The target is a probable nicotinate-nucleotide adenylyltransferase from Pseudomonadota.

Target sequence: MTFLRPPGPIAKGLRIGLLGGSFNPAHAGHRYVAETAIKRMKLDYVWFLVSPQNPLKPTKGMAPLQARLASARAIAKGDRRLIISDLEQTIESRYTNDTVRVLKSRFPDVDFFWLMGSDNLEQFHRWQHWQDILDHLPAIVVQRPGYVLAALKAKAIQAMGYRFTVLDGRRNELSATAIRARSSEAKAGVVD

Starting minibinder: MKKIKVEKIEELIYALIEKDGNDVEVLGVFKNLEELEKSEYKKIKENKDEALKEAKKEGMKYK

Here is the predicted structure of the unmutated complex.
């Protein structure tokens, strides 16, 4: 009986990135990945899909979903293209691939893209049903500056490379150290 | 301008890629140039032949 209400605008031809993760907590790296993908791949929106906790097997050190949603809203503040969603809990999906299947079924005229940072890419092959996610939508990886070709060694790319676009991260005119000093000290620049 | 290139990842792992500046779209991953050549990527047929010539010139294994 639960109906899927999209967390943001839906229209034919929109290009929407899906950034899945625990966001425990969200940090500047998550926003950086989303903004980079929007700019380079001409996305209209990015949805942060904040994963629910498994009520039978809670992850040690995992903050409650509402706290993780709040942290994501805080880092997305000021950019209406960054949309925070508890969609996976709303539809009671057990795995992200089920959420992706529902989105593709309900919004077939939207172009969805799976977004990842470099740390996510290195571990993506360990996600439950990760190949099914990529069966339904292409992936965009925002890689650390200068590491695009090194990303091609990731096991997920070796298995399903035809689904991937890898973007070179931004170098600014100041050092990467200056950027990290302005960001939260937790998890420098890498998206979980 | 986008360019099609073959990139050697590891001894028996080669990627056919489309570069746009430093950004890369992966078109396929292969264990040797023979499998890459046999693959079919409709939009890149002519550029694939040039990328293969460069890969062979760089010493990548055909078989």

All structures and binding effects described here come from computation, and none has been measured.

The first design changes the binder's N to T at position 22, D to F at 23 and V to Q at 26, and it ranks far lower than the start. Originally, binder N22 hydrogen-bonds to target D168, binder D23 forms a salt bridge with target R40, and binder V26 rests against target I157 and F164. The variant cannot be placed reliably. Losing the charge pair or putting an amide on a nonpolar patch could each be responsible, and the start remains the baseline.

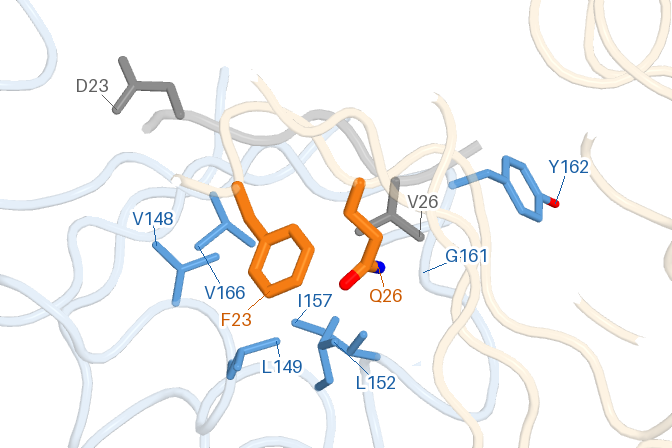
Binder V to Q at 26 and D to F at 23, with old side chains gray, new ones orange and target residues, including I157 and V166, blue. Each close-up shows one of several predicted models, with close polar atoms joined by dashes; a bond that most other predictions lack is treated as absent in the text.

Next come I to V at position 9, V to I at 24 and E to K at 25. Computed binding goes up sharply. On the binder's third strand, I24 keeps the backbone hydrogen bond to target V166, while its packing extends from target V148 to L152 and V166. Binder V9 still meets target L152 and K153, position 25 still only grazes the target, and binder V29 gains target I157 and Q158. Fuller hydrophobic packing at 24 is the likeliest explanation, though it is not isolated. All three mutations enter the baseline.

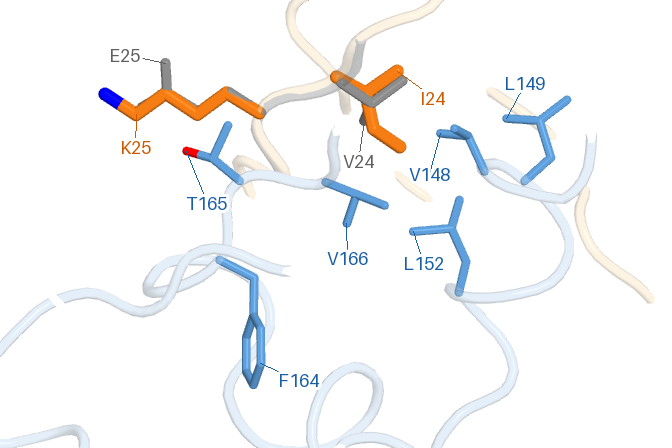
Binder V to I at 24 and E to K at 25, beside target V148, L152, F164, T165 and V166.

Changing D to E at position 20 and Y to T at 41 is predicted to be advantageous. Neither binder site, one in the second strand and one in a loop, holds a lasting contact with the target before or after. The contacts leave the gain unexplained, and both mutations are carried forward.

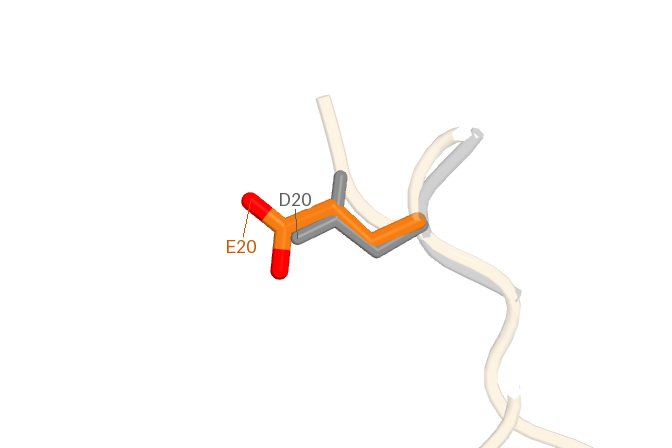
Binder D to E at 20, with no target residue near enough to show.

With I to V at both positions 13 and 24, the design ranks far lower than the baseline. Binder V24 retains its backbone bond and target V148 but stops packing against L152 and V166, while binder V13 draws back from target Q158. Binder A15 and V29 also lose target L152 and I157, respectively. This supports the idea that the extra methyl group at 24 matters, although position 13 may share the cost.

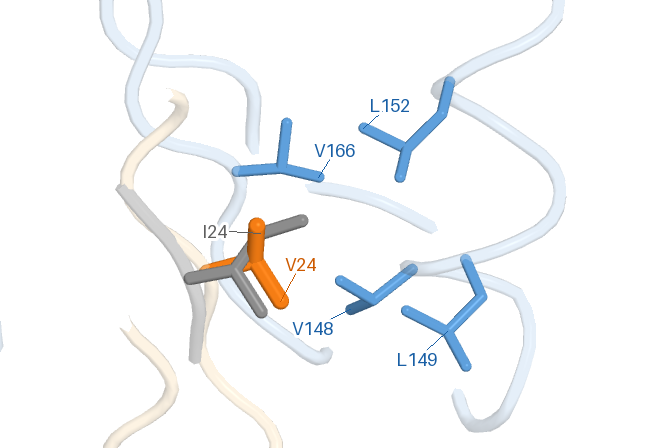
Binder I to V at 24, facing target V148, L149, L152 and V166.

The pairing of N to W at position 22 with D to V at 23 is predicted to be severely damaging. In the baseline, binder N22 leans on target D168, and binder D23 engages the target's R40, L167 and D168 backbone. No dependable bound model emerges. Valine can supply neither a salt bridge nor a side-chain hydrogen bond, and tryptophan may be too bulky for the loop.

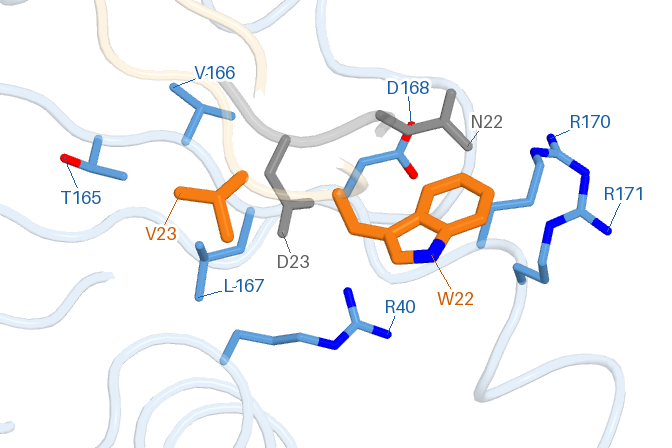
Binder N to W at 22 and D to V at 23, near target R40, L167, D168 and R171.

Another design combines I to Q at position 17, V to T at 26 and K to L at 43, and computed binding drops steeply. Beforehand, binder V26 lies against target G161 and pairs its backbone with F164, binder I17 brushes target L149, and binder K43 has no regular partner. The new binding mode is uncertain. Threonine is close to valine in shape, so its hydroxyl may be unwelcome here, but the other mutations could contribute.

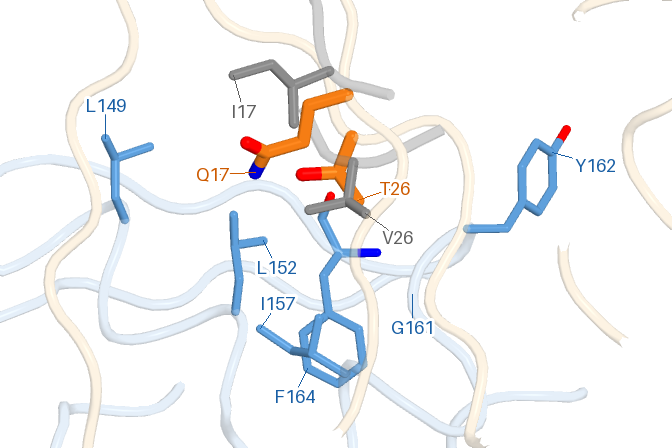
Binder V to T at 26 and I to Q at 17, overlaid on the baseline pose near target L149, G161 and F164.

Mutating D to W at position 23 and V to L at 26 is predicted to destabilize the complex greatly. Again the model settles on no trustworthy arrangement. Tryptophan removes the charge that faces target R40, and leucine may crowd the spot by target G161 where valine fits. Either could disturb the pairing of binder and target strands.

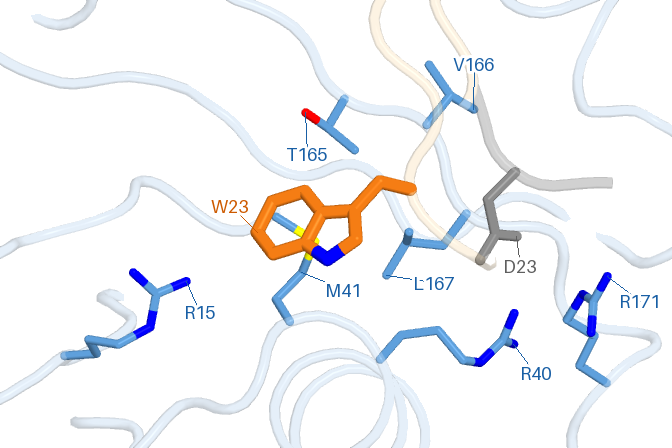
Binder D to W at 23, superposed on the baseline pose beside target R40, L167 and R171.

A design carrying E to F at position 10, A to G at 15 and K to R at 43 ranks far lower. The binder shifts on the target. Without its methyl group, position 15 only skims target L152; binder I24 loses L152 too, and binder V9 loses target K153, although binder V26 gains target F164. The new F10 and R43 offer little or no contact. Glycine plausibly both leaves a gap and loosens the second strand, though its effect is not separated from the others.

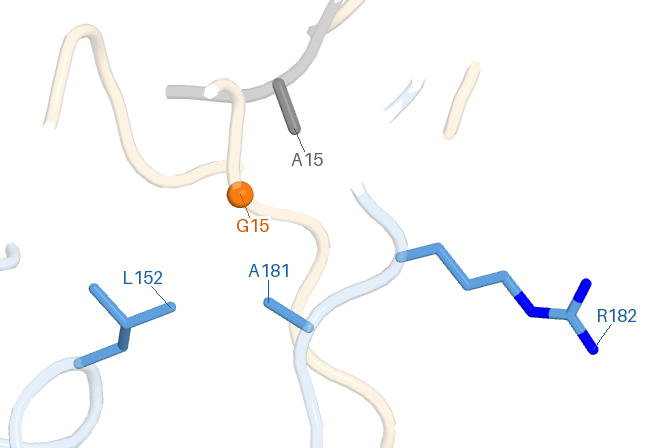
Binder A to G at 15, with the old binder laid onto the new pose near target L152, A181 and R182.

Two loop mutations, L to G at position 12 and M to V at 60, are predicted to boost binding. Neither site engages the target consistently in either form. Elsewhere, binder I17 gains target L152 and binder V26 gains target F164, while binder V29 lets go of target I157. The benefit may therefore be indirect, through a small adjustment in how the sheet sits. This design becomes the baseline.

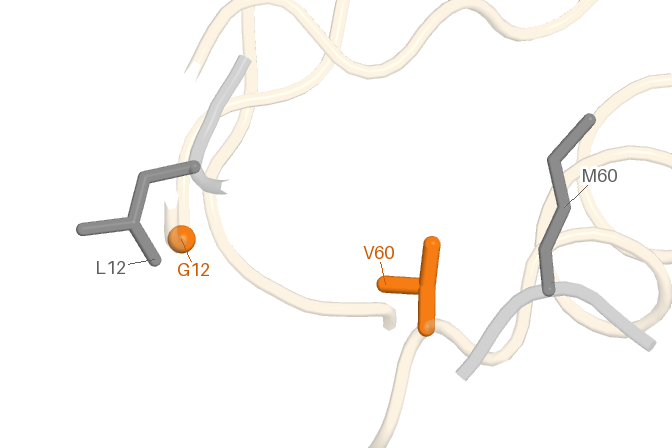
Binder L to G at 12 and M to V at 60, with no target residue within drawing distance.

In the binder's helices, L to I at position 36 and D to K at 49 are predicted to diminish binding. Both sites stay out of steady contact. Binder V29 regains target I157 and binder V26 loses target F164, but that exchange does not clearly account for the decline.

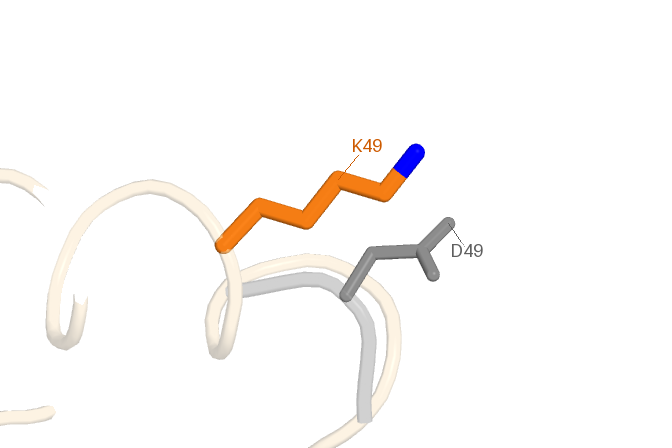
Binder D to K at 49, with no target residue close enough to appear.

Substituting L to V at position 16 and K to R at 56 is predicted to be tolerated, with little change in rank. Neither side chain has a regular target partner. Binder V26 again loses its packing against target F164, which suggests that this loss alone need not be costly. The baseline stays as it is.

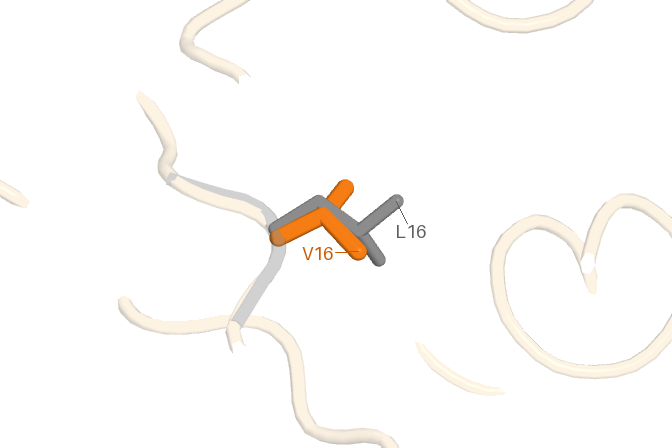
Binder L to V at 16, with no target residue in range.

After I to T at position 13, E to K at 34 and K to R at 48, computed binding is about level. Binder I13 by now only grazes target Q158, as does threonine, and the two helical sites remain off the interface. Such a marginal contact apparently accepts a polar group. These mutations are not kept.

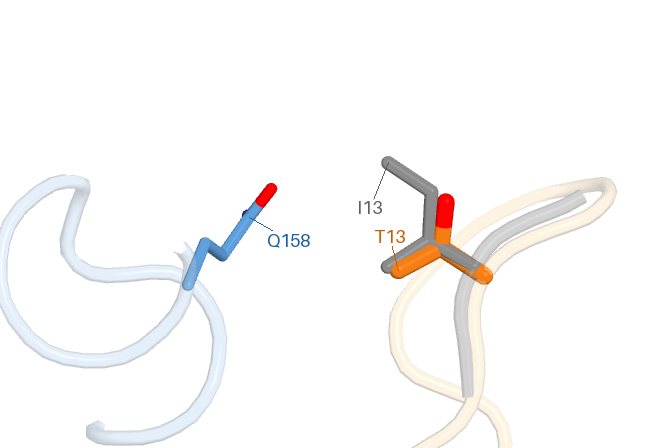
Binder I to T at 13, next to target Q158.

On the third strand, D to E at position 23 and K to L at 25 are predicted to be strongly damaging. In the current baseline, binder D23 bridges target R40 and R171 and hydrogen-bonds to the backbone of target D168. Glutamate keeps R40 and L167 but loses both R171 and the backbone bond, while binder L25 adds packing against target T165. Charge alone seems insufficient: one more methylene probably carries the carboxylate out of position, though a cost from leucine cannot be excluded.

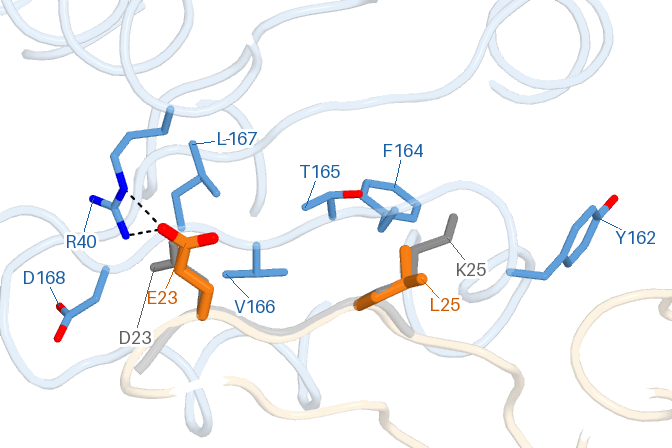
Binder D to E at 23 and K to L at 25, with target R40, T165, L167 and D168.

Introducing E to R at position 10 and I to E at 24 sends computed binding far down. Binder E10 has only a glancing contact with target Q158, whereas binder I24 sits among target V148, L152 and V166. The variant has no reliable docked structure. The expense of burying a carboxylate among those nonpolar side chains is the natural suspect.

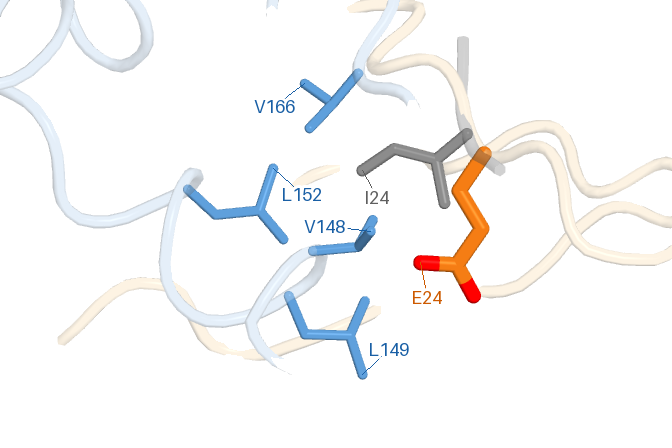
Binder I to E at 24, overlaid on the baseline pose among target V148, L149, L152 and V166.

With I to V at position 17, E to K at 34 and K to R at 48, the design ranks about the same as the baseline. The shorter binder V17 no longer reaches target L152, and the helical sites again make no lasting contact. That piece of packing appears dispensable, and the baseline is retained.

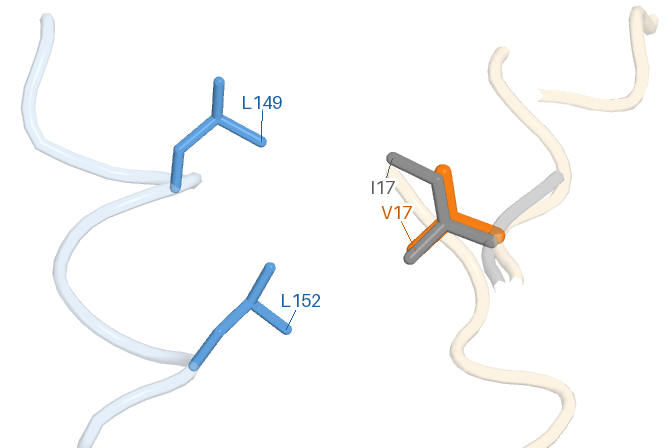
Binder I to V at 17, near target L149 and L152.

The best design overall carries I to V at position 9, L to G at 12, D to E at 20, V to I at 24, E to K at 25, Y to T at 41 and M to V at 60. It ranks far higher than the start, and its interface is predicted with confidence.

Final sequence: MKKIKVEKVEEGIYALIEKEGNDIKVLGVFKNLEELEKSETKKIKENKDEALKEAKKEGVKYK

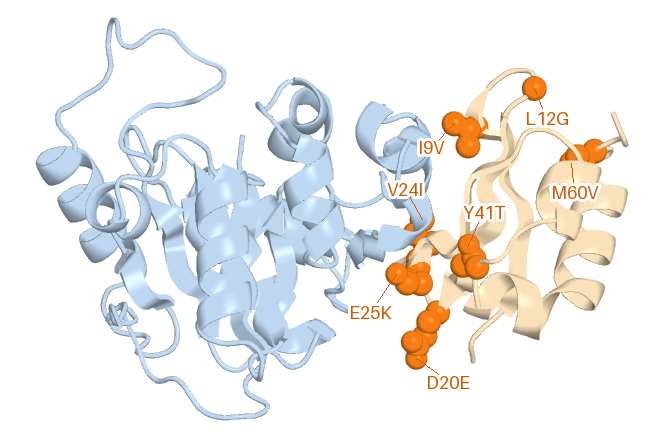
The whole final complex, with the target pale blue, the binder pale orange and side chains that differ from the start as orange spheres.

For this target, the predictions favor a binder strand that pairs with the target's own, through backbone hydrogen bonds from binder positions 24 and 26 to target V166 and F164. Along that strand they favor aspartate at 23, placed to meet target R40, R171 and the D168 backbone; isoleucine at 24, filling the patch formed by target V148, L152 and V166; and a compact, nonpolar valine at 26, against target I157, G161 and F164. Small hydrophobic side chains on the neighboring strands, binder V9 and A15, help cover target L152, while binder positions 13 and 17 allow some latitude.

The predictions disfavor lengthening or neutralizing the binder's acid at 23, shrinking or charging 24, making 26 polar or larger, and putting glycine at 15. Each of those changes appears only alongside others, so these preferences are inferences, best supported at 23, 24 and 26, where several designs agree.